Recognition of SRP19 by a helical minibinder

The surface that the binder covered on SRP19, a signal recognition particle protein from Candidatus Marsarchaeota group 2, comprised an arginine-rich loop, a short helical segment bearing leucine and threonine, and one face of a longer helix. All structures and outcomes described here were computed, so statements about binding express the predicted quality of an interface and rest on no experiment.

Target sequence: MIPREGVRVYVAYFDRNLSRRVRRIPLTLAIQAPTIRELEEACRALGYRFTSLQVKHSAVWWMDGGAVEISGVKKTQALKSLAHELLKIRGAKEVGRR

Starting binder, 70 residues: GGGSPEDREMIRLAYNNAMRMLSEMERNAKSERKRRAAREFKRRFPEMMKRDPKRAANAFDDFYEAFRAQ

Predicted complex (target, then binder):
């Protein structure tokens, strides 16, 4: 049974500066200071149906970077695919510096 | 060989990202001991990734945590 609200994926899950307990992906796939805009872009690139969430008065400060709620996918698959897509987005931005 | 084109691309992206991070760690190390540690890990990492990408990723996570704790 798939949850009605979908899966919640925080921007912090992909941040290389956070401990692996907060970061939910291997460090080899993590990026420096990911943003909610980048996470949204990755969701769109993957064709996900999602809603961006405002995180206010969070008990844990690292959640203040925002989150998305994605329907129709398993969390483990979404994390893998989003990590991959975020790296592609950052690689495209960095081509100009080389 | 094994793995889809997407899997091979993910491994390539992970490898390039990790090598960039290791180069940053080497350059920015505050002590010669940390600089040498990062340089040595960076030297070994390509072969680790060729042999077993999942184990290499775990090793990198462990190294990074220890490196930052010093």
């Amino acid at each position: 049974m798939i949850p009605r609200e979908g899966v919640r994926v925080y921007v912090a899950y992909f941040d290389r500066n956070l401990s692996r307990r907060v970061r939910r992906i291997p460090l080899t796939l993590a990026i420096q200071a990911p943003t909610i805009r980048e996470l949204e872009e990755a969701c769109r690139a993957l064709g996900y149906r999602f809603t961006s969430l405002q995180v206010k008065h969070s008990a844990v400060w690292w959640m203040d970077g925002g989150a998305v709620e994605i329907s129709g996918v398993k969390k483990t698959q979404a994390l893998k695919s989003l990590a991959h897509e975020l790296l592609k987005i950052r690689g495209a931005k960095e081509v100009g510096r080389r | 060989g094994g793995g889809s084109p997407e899997d091979r691309e993910m491994i390539r992206l992970a490898y390039n990202n990790a090598m960039r991070m290791l180069s940053e760690m080497e350059r920015n190390a505050k002590s010669e001991r940390k600089r040498r540690a990062a340089r040595e890990f960076k030297r070994r990492f390509p072969e680790m990734m060729k042999r077993d990408p999942k184990r290499a990723a775990n090793a990198f996570d462990d190294f990074y945590e220890a490196f930052r704790a010093q």

Binder helix 1 lay across target T28, L29, H84 and L87, while helix 3 met target L27 and set acidic side chains against target R20 and R23. In each round, a script made a substitution in the current lead, the best design up to that point, and the variant was compared with that lead.

1. E6N, near the start of binder helix 1, was predicted to impair binding. The glutamate had only grazed target H84, and the asparagine did the same, so direct contacts did not explain the result. Losing a negative charge near a basic surface, or introducing a residue less suited to a helix, may have contributed. The starting design remained the current lead.

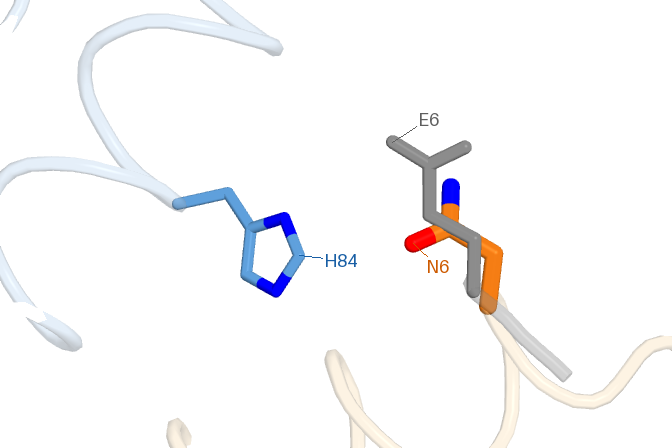
E6N beside target H84, with the old side chain in gray, the new one in orange and target residues in blue. These views use one predicted model apiece and draw its polar contacts as dashes; the text counts only contacts that most of the models share.

2. With L13I in helix 1, computed binding went down sharply. Leucine had rested against target H84 and L87, whereas the isoleucine variant could not be placed reliably on the target. The two residues are isomers, but isoleucine branches next to the backbone, which suggests that shape mattered here beyond size and hydrophobicity. Leucine was kept.

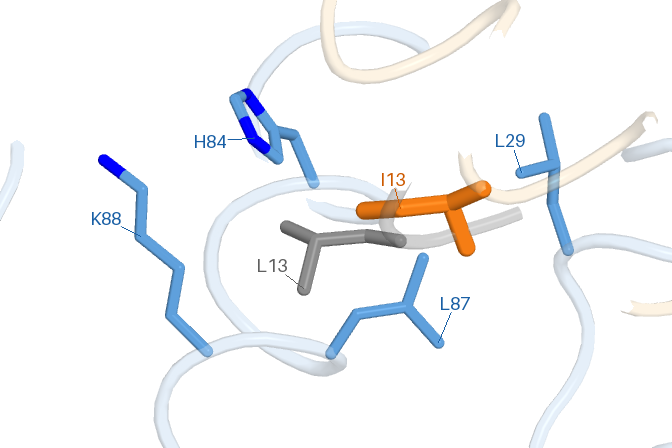
L13I with target L29, H84, L87 and K88.

3. F67Y, near the end of helix 3, was predicted to improve binding and entered the current lead. Neither ring made a lasting contact with the target, which left the gain unexplained. The added hydroxyl may have acted indirectly, through the binder's own structure.

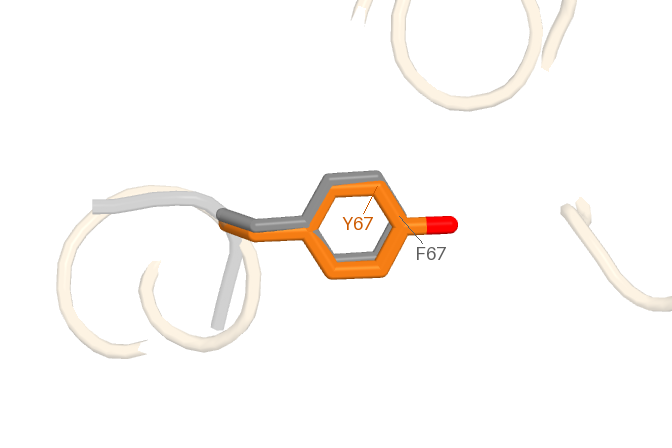
F67Y, with no target residue near enough to be drawn.

4. The A18V variant was predicted to bind far worse and was discarded. This helix 1 alanine had sat against target T28, and with valine no dependable binding arrangement emerged. The likely reason is that the chains approached closely enough to admit a methyl group but not a branched side chain.

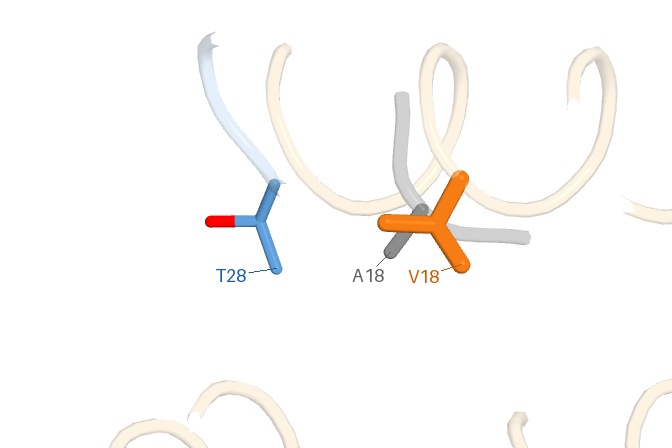
A18V with target T28.

5. Computed binding fell steeply with E65W in helix 3. The glutamate had formed a salt bridge with target R20; the tryptophan instead lay against target N17, L18 and S19. Spreading a large ring over the loop was apparently a poor exchange for pairing with its arginine, and the glutamate stayed.

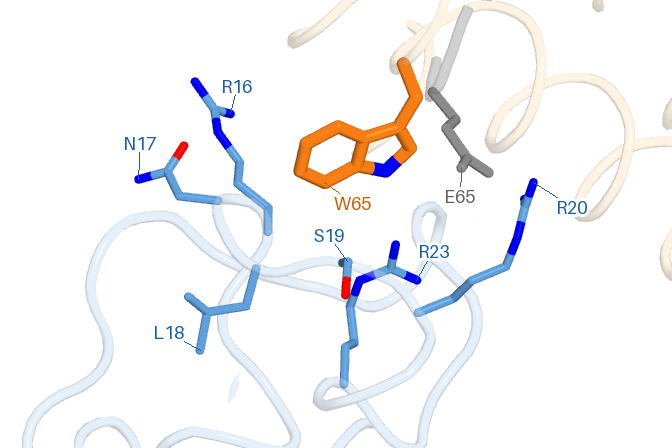
E65W with target R16, N17, L18, S19, R20 and R23.

6. L13Y, in helix 1, was predicted to impair binding severely. In the current lead the leucine leaned on target H84, while tyrosine left that residue for target L87 and K88. The longer, flat side chain probably could not occupy the same space, and its new contacts did not appear to compensate. The substitution was dropped.

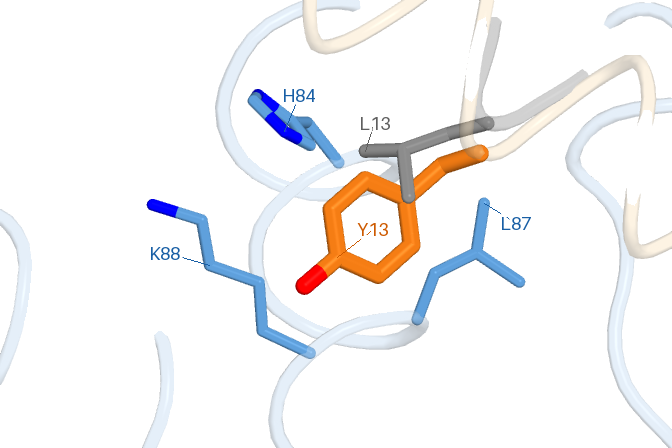
L13Y with target H84, L87 and K88.

7. E47R left computed binding essentially unchanged. The position lay on helix 2, where neither glutamate nor arginine engaged the target consistently, which plausibly explains why even a charge reversal was tolerated. The current lead retained E47.

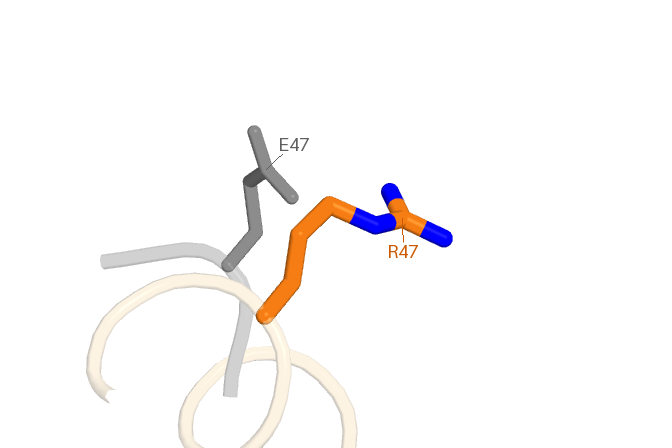
E47R, with no target residue within drawing distance.

8. The variant carrying D7K in helix 1 was predicted to bind worse. Aspartate had brushed target K80; lysine made no persistent contact, and binder M10 also lost its packing against K80. Repulsion between the two lysines could account for both changes, in which case a peripheral charge had influenced a neighbor's contact. Aspartate was retained.

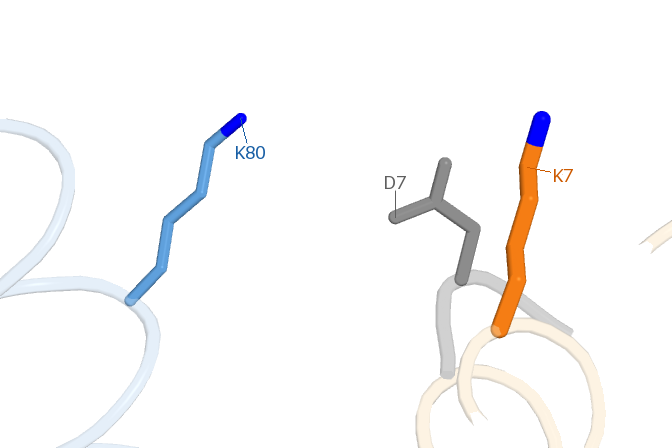
D7K with target K80.

9. Computed binding went down with P46A in helix 2. Neither residue had a stable contact with the target, although elsewhere binder L13 gained packing against target L87, and binder F45 against target T28. These additions did not explain the decline. Removing proline's backbone constraint may have shifted the helices unfavorably, and the variant was set aside.

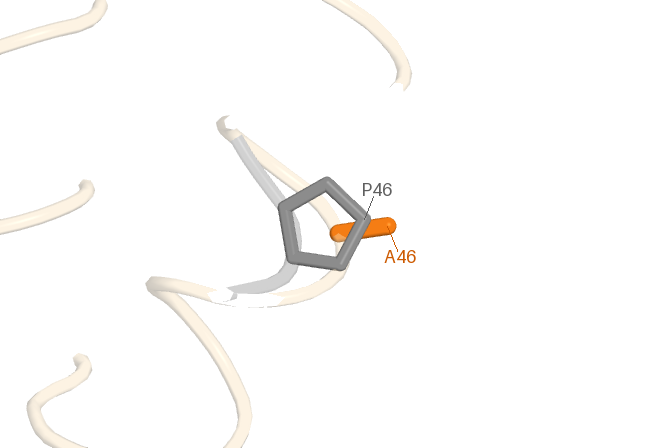
P46A, with no target residue close enough to appear.

10. F60H, in helix 3, brought a large drop in computed binding and was not adopted. Histidine touched the same target residues as phenylalanine, L27 and T28, so the difference presumably lay in the character of the contact. A smaller, polar ring covers a leucine less effectively and costs more to remove from water.

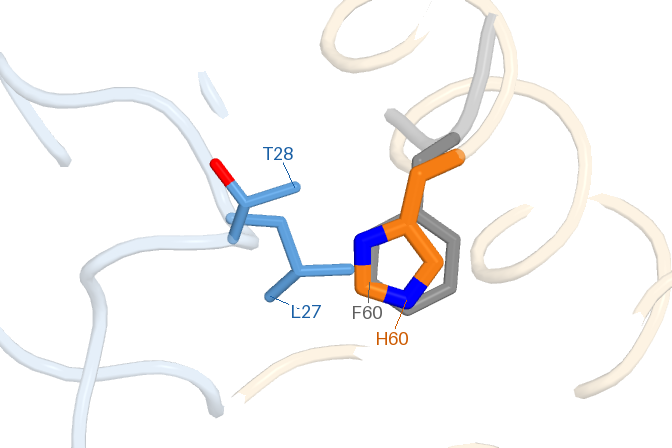
F60H with target L27 and T28.

11. With L13Q in helix 1, the design was predicted to bind much worse. Glutamine replaced leucine's packing against target H84 with a hydrogen bond and also touched target L87. The bond apparently did not repay the cost of putting an amide where a hydrocarbon had been. Leucine stayed, having now been favored over a beta-branched, an aromatic and a polar replacement.

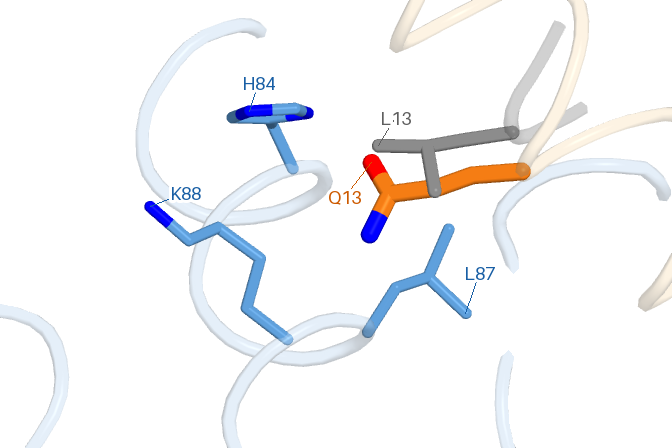
L13Q with target H84, L87 and K88.

12. A14W was predicted to impair binding greatly. The helix 1 alanine had nestled against target T28 and L29, and the tryptophan variant found no well-defined position on the target. There was probably too little room between the helices for an indole ring. The current lead was unchanged.

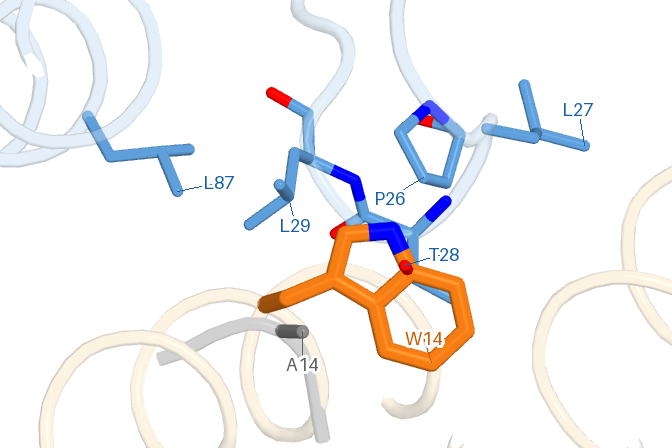
A14W laid onto the earlier design's pose, with target P26, L27, T28, L29 and L87.

13. Computed binding went up with M10T in helix 1. Methionine had stretched across target L29, K80 and H84. Threonine gave up that packing for a hydrogen bond to H84, and binder L13 regained contact with target L87. A short polar side chain may have suited the histidine while letting the nearby leucine settle closer. The current lead became M10T + F67Y.

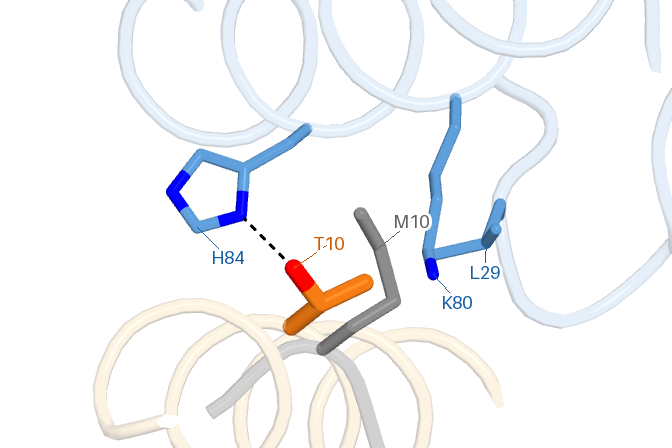
M10T with target L29, K80 and H84.

14. The D61Y variant, altered in helix 3, was predicted to bind far worse. Aspartate had formed a salt bridge with target R23 and a hydrogen bond to the backbone of target L27. It had also packed against target R20 and L27, with its own backbone hydrogen-bonded to that arginine. With tyrosine, the placement of the binder became uncertain. A bulky neutral ring presumably could not sustain this compact, charged network, and aspartate was kept.

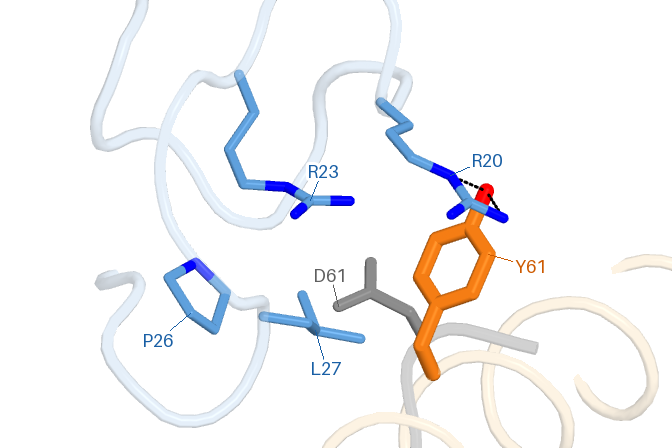
D61Y with target R20, R23, P26 and L27.

15. Y64K, one turn farther along helix 3, sent computed binding sharply down. Tyrosine had covered target L27, whereas the lysine variant yielded no trustworthy model of the complex. The substitution both removed an aromatic surface and put a positive charge near the target's arginines; either could have been responsible. It was not carried forward.

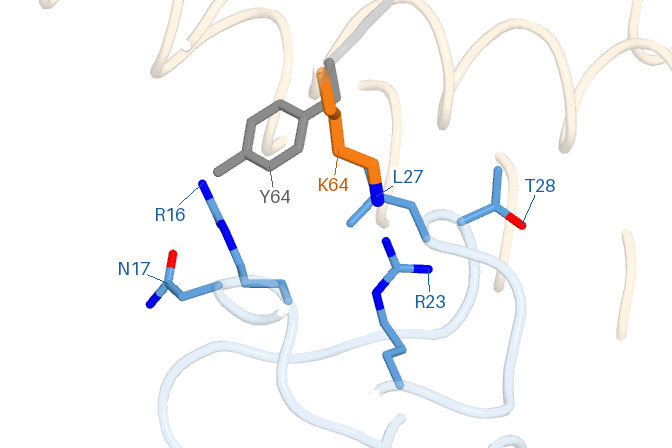
Y64K laid onto the earlier design's pose, with target R16, N17, R23, L27 and T28.

16. In this round, A14T in helix 1 was predicted to impair binding heavily. Alanine had fitted against target T28 and L29, and with threonine the binder had no reliable seat. Since a modest enlargement fared poorly just as tryptophan had, the space seemed very tight, although threonine's polarity and branching may also have counted. Alanine remained.

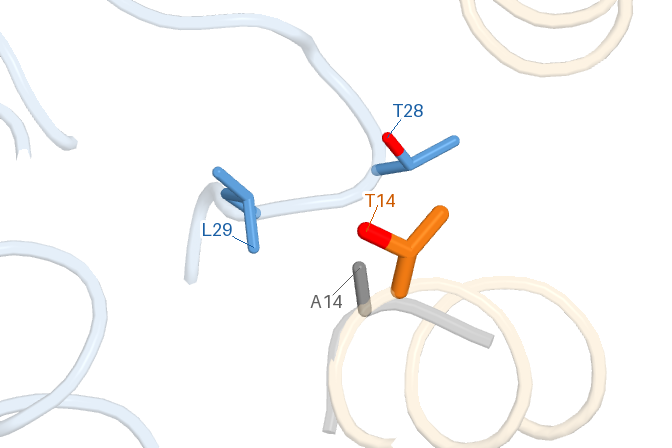
A14T with target T28 and L29.

17. Computed binding stayed about level with R68L, at the end of helix 3. Arginine had donated a hydrogen bond to the backbone of target N17, and leucine had no regular partner. That bond therefore seemed to contribute little, as is common for flexible side chains at an interface's rim. The current lead kept arginine.

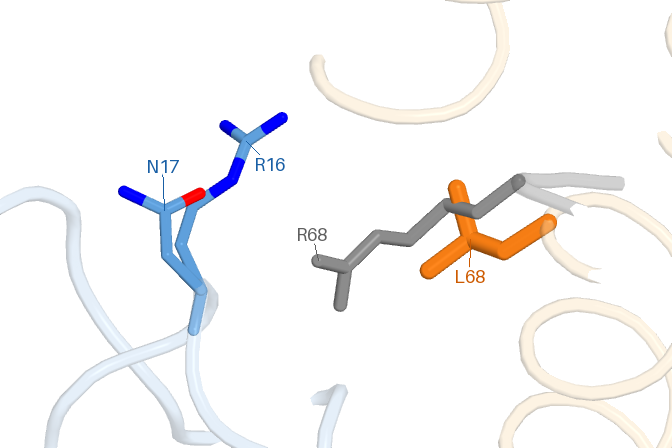
R68L with target R16 and N17.

18. The variant with M21I in helix 1 was predicted to bind better and became the current lead. Methionine had touched target R16 and L27, while isoleucine retained only R16, so the contacts alone did not account for the gain. A less flexible hydrophobic side chain may have lost less freedom on meeting the arginine's hydrocarbon stem.

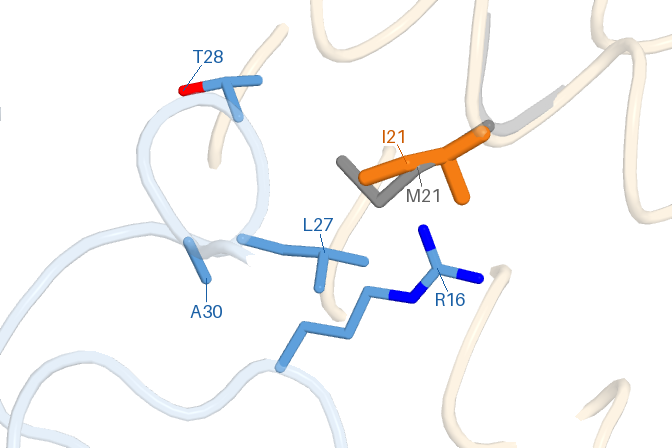
M21I with target R16, L27, T28 and A30.

The best design overall was M10T + M21I + F67Y. It was predicted to bind far better than the starting design, and its interface was modelled with confidence.

Final binder: GGGSPEDRETIRLAYNNAMRILSEMERNAKSERKRRAAREFKRRFPEMMKRDPKRAANAFDDFYEAYRAQ

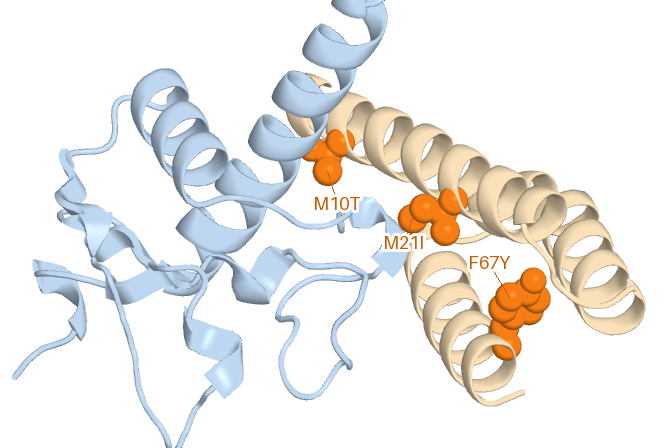
The whole final complex, with the target in pale blue, the binder in pale orange and the side chains that differ from the start as orange spheres.

The predictions favored a closely fitted, largely nonpolar center. On binder helix 1, this meant alanines at positions 14 and 18 against target T28, the former also meeting target L29, and leucine at 13 against target H84, L87 and K88. On helix 3, it meant the aromatic F60 and Y64 over target L27. Flanking this center, compact side chains were preferred to methionine: threonine at binder position 10, hydrogen-bonded to target H84, and isoleucine at 21, against target R16.

Opposite the target's basic residues, the predictions favored acids: binder D61 for target R20 and R23, binder E65 for target R20, and binder D7 for target K80. The final model also paired binder E24 with target R16, binder D62 with target R20 and binder R20 with target E94, while binder N17 hydrogen-bonded to the backbone of target T28 and A30, though no round tested those positions. The computed outcomes argued against enlarging the two alanines, reshaping L13, putting histidine at 60 or lysine at 64, replacing the acids at 6, 7, 61 or 65, and removing P46. Additional contacts were no guarantee of better predicted binding; shape and complementary charge appeared to be the more useful guides.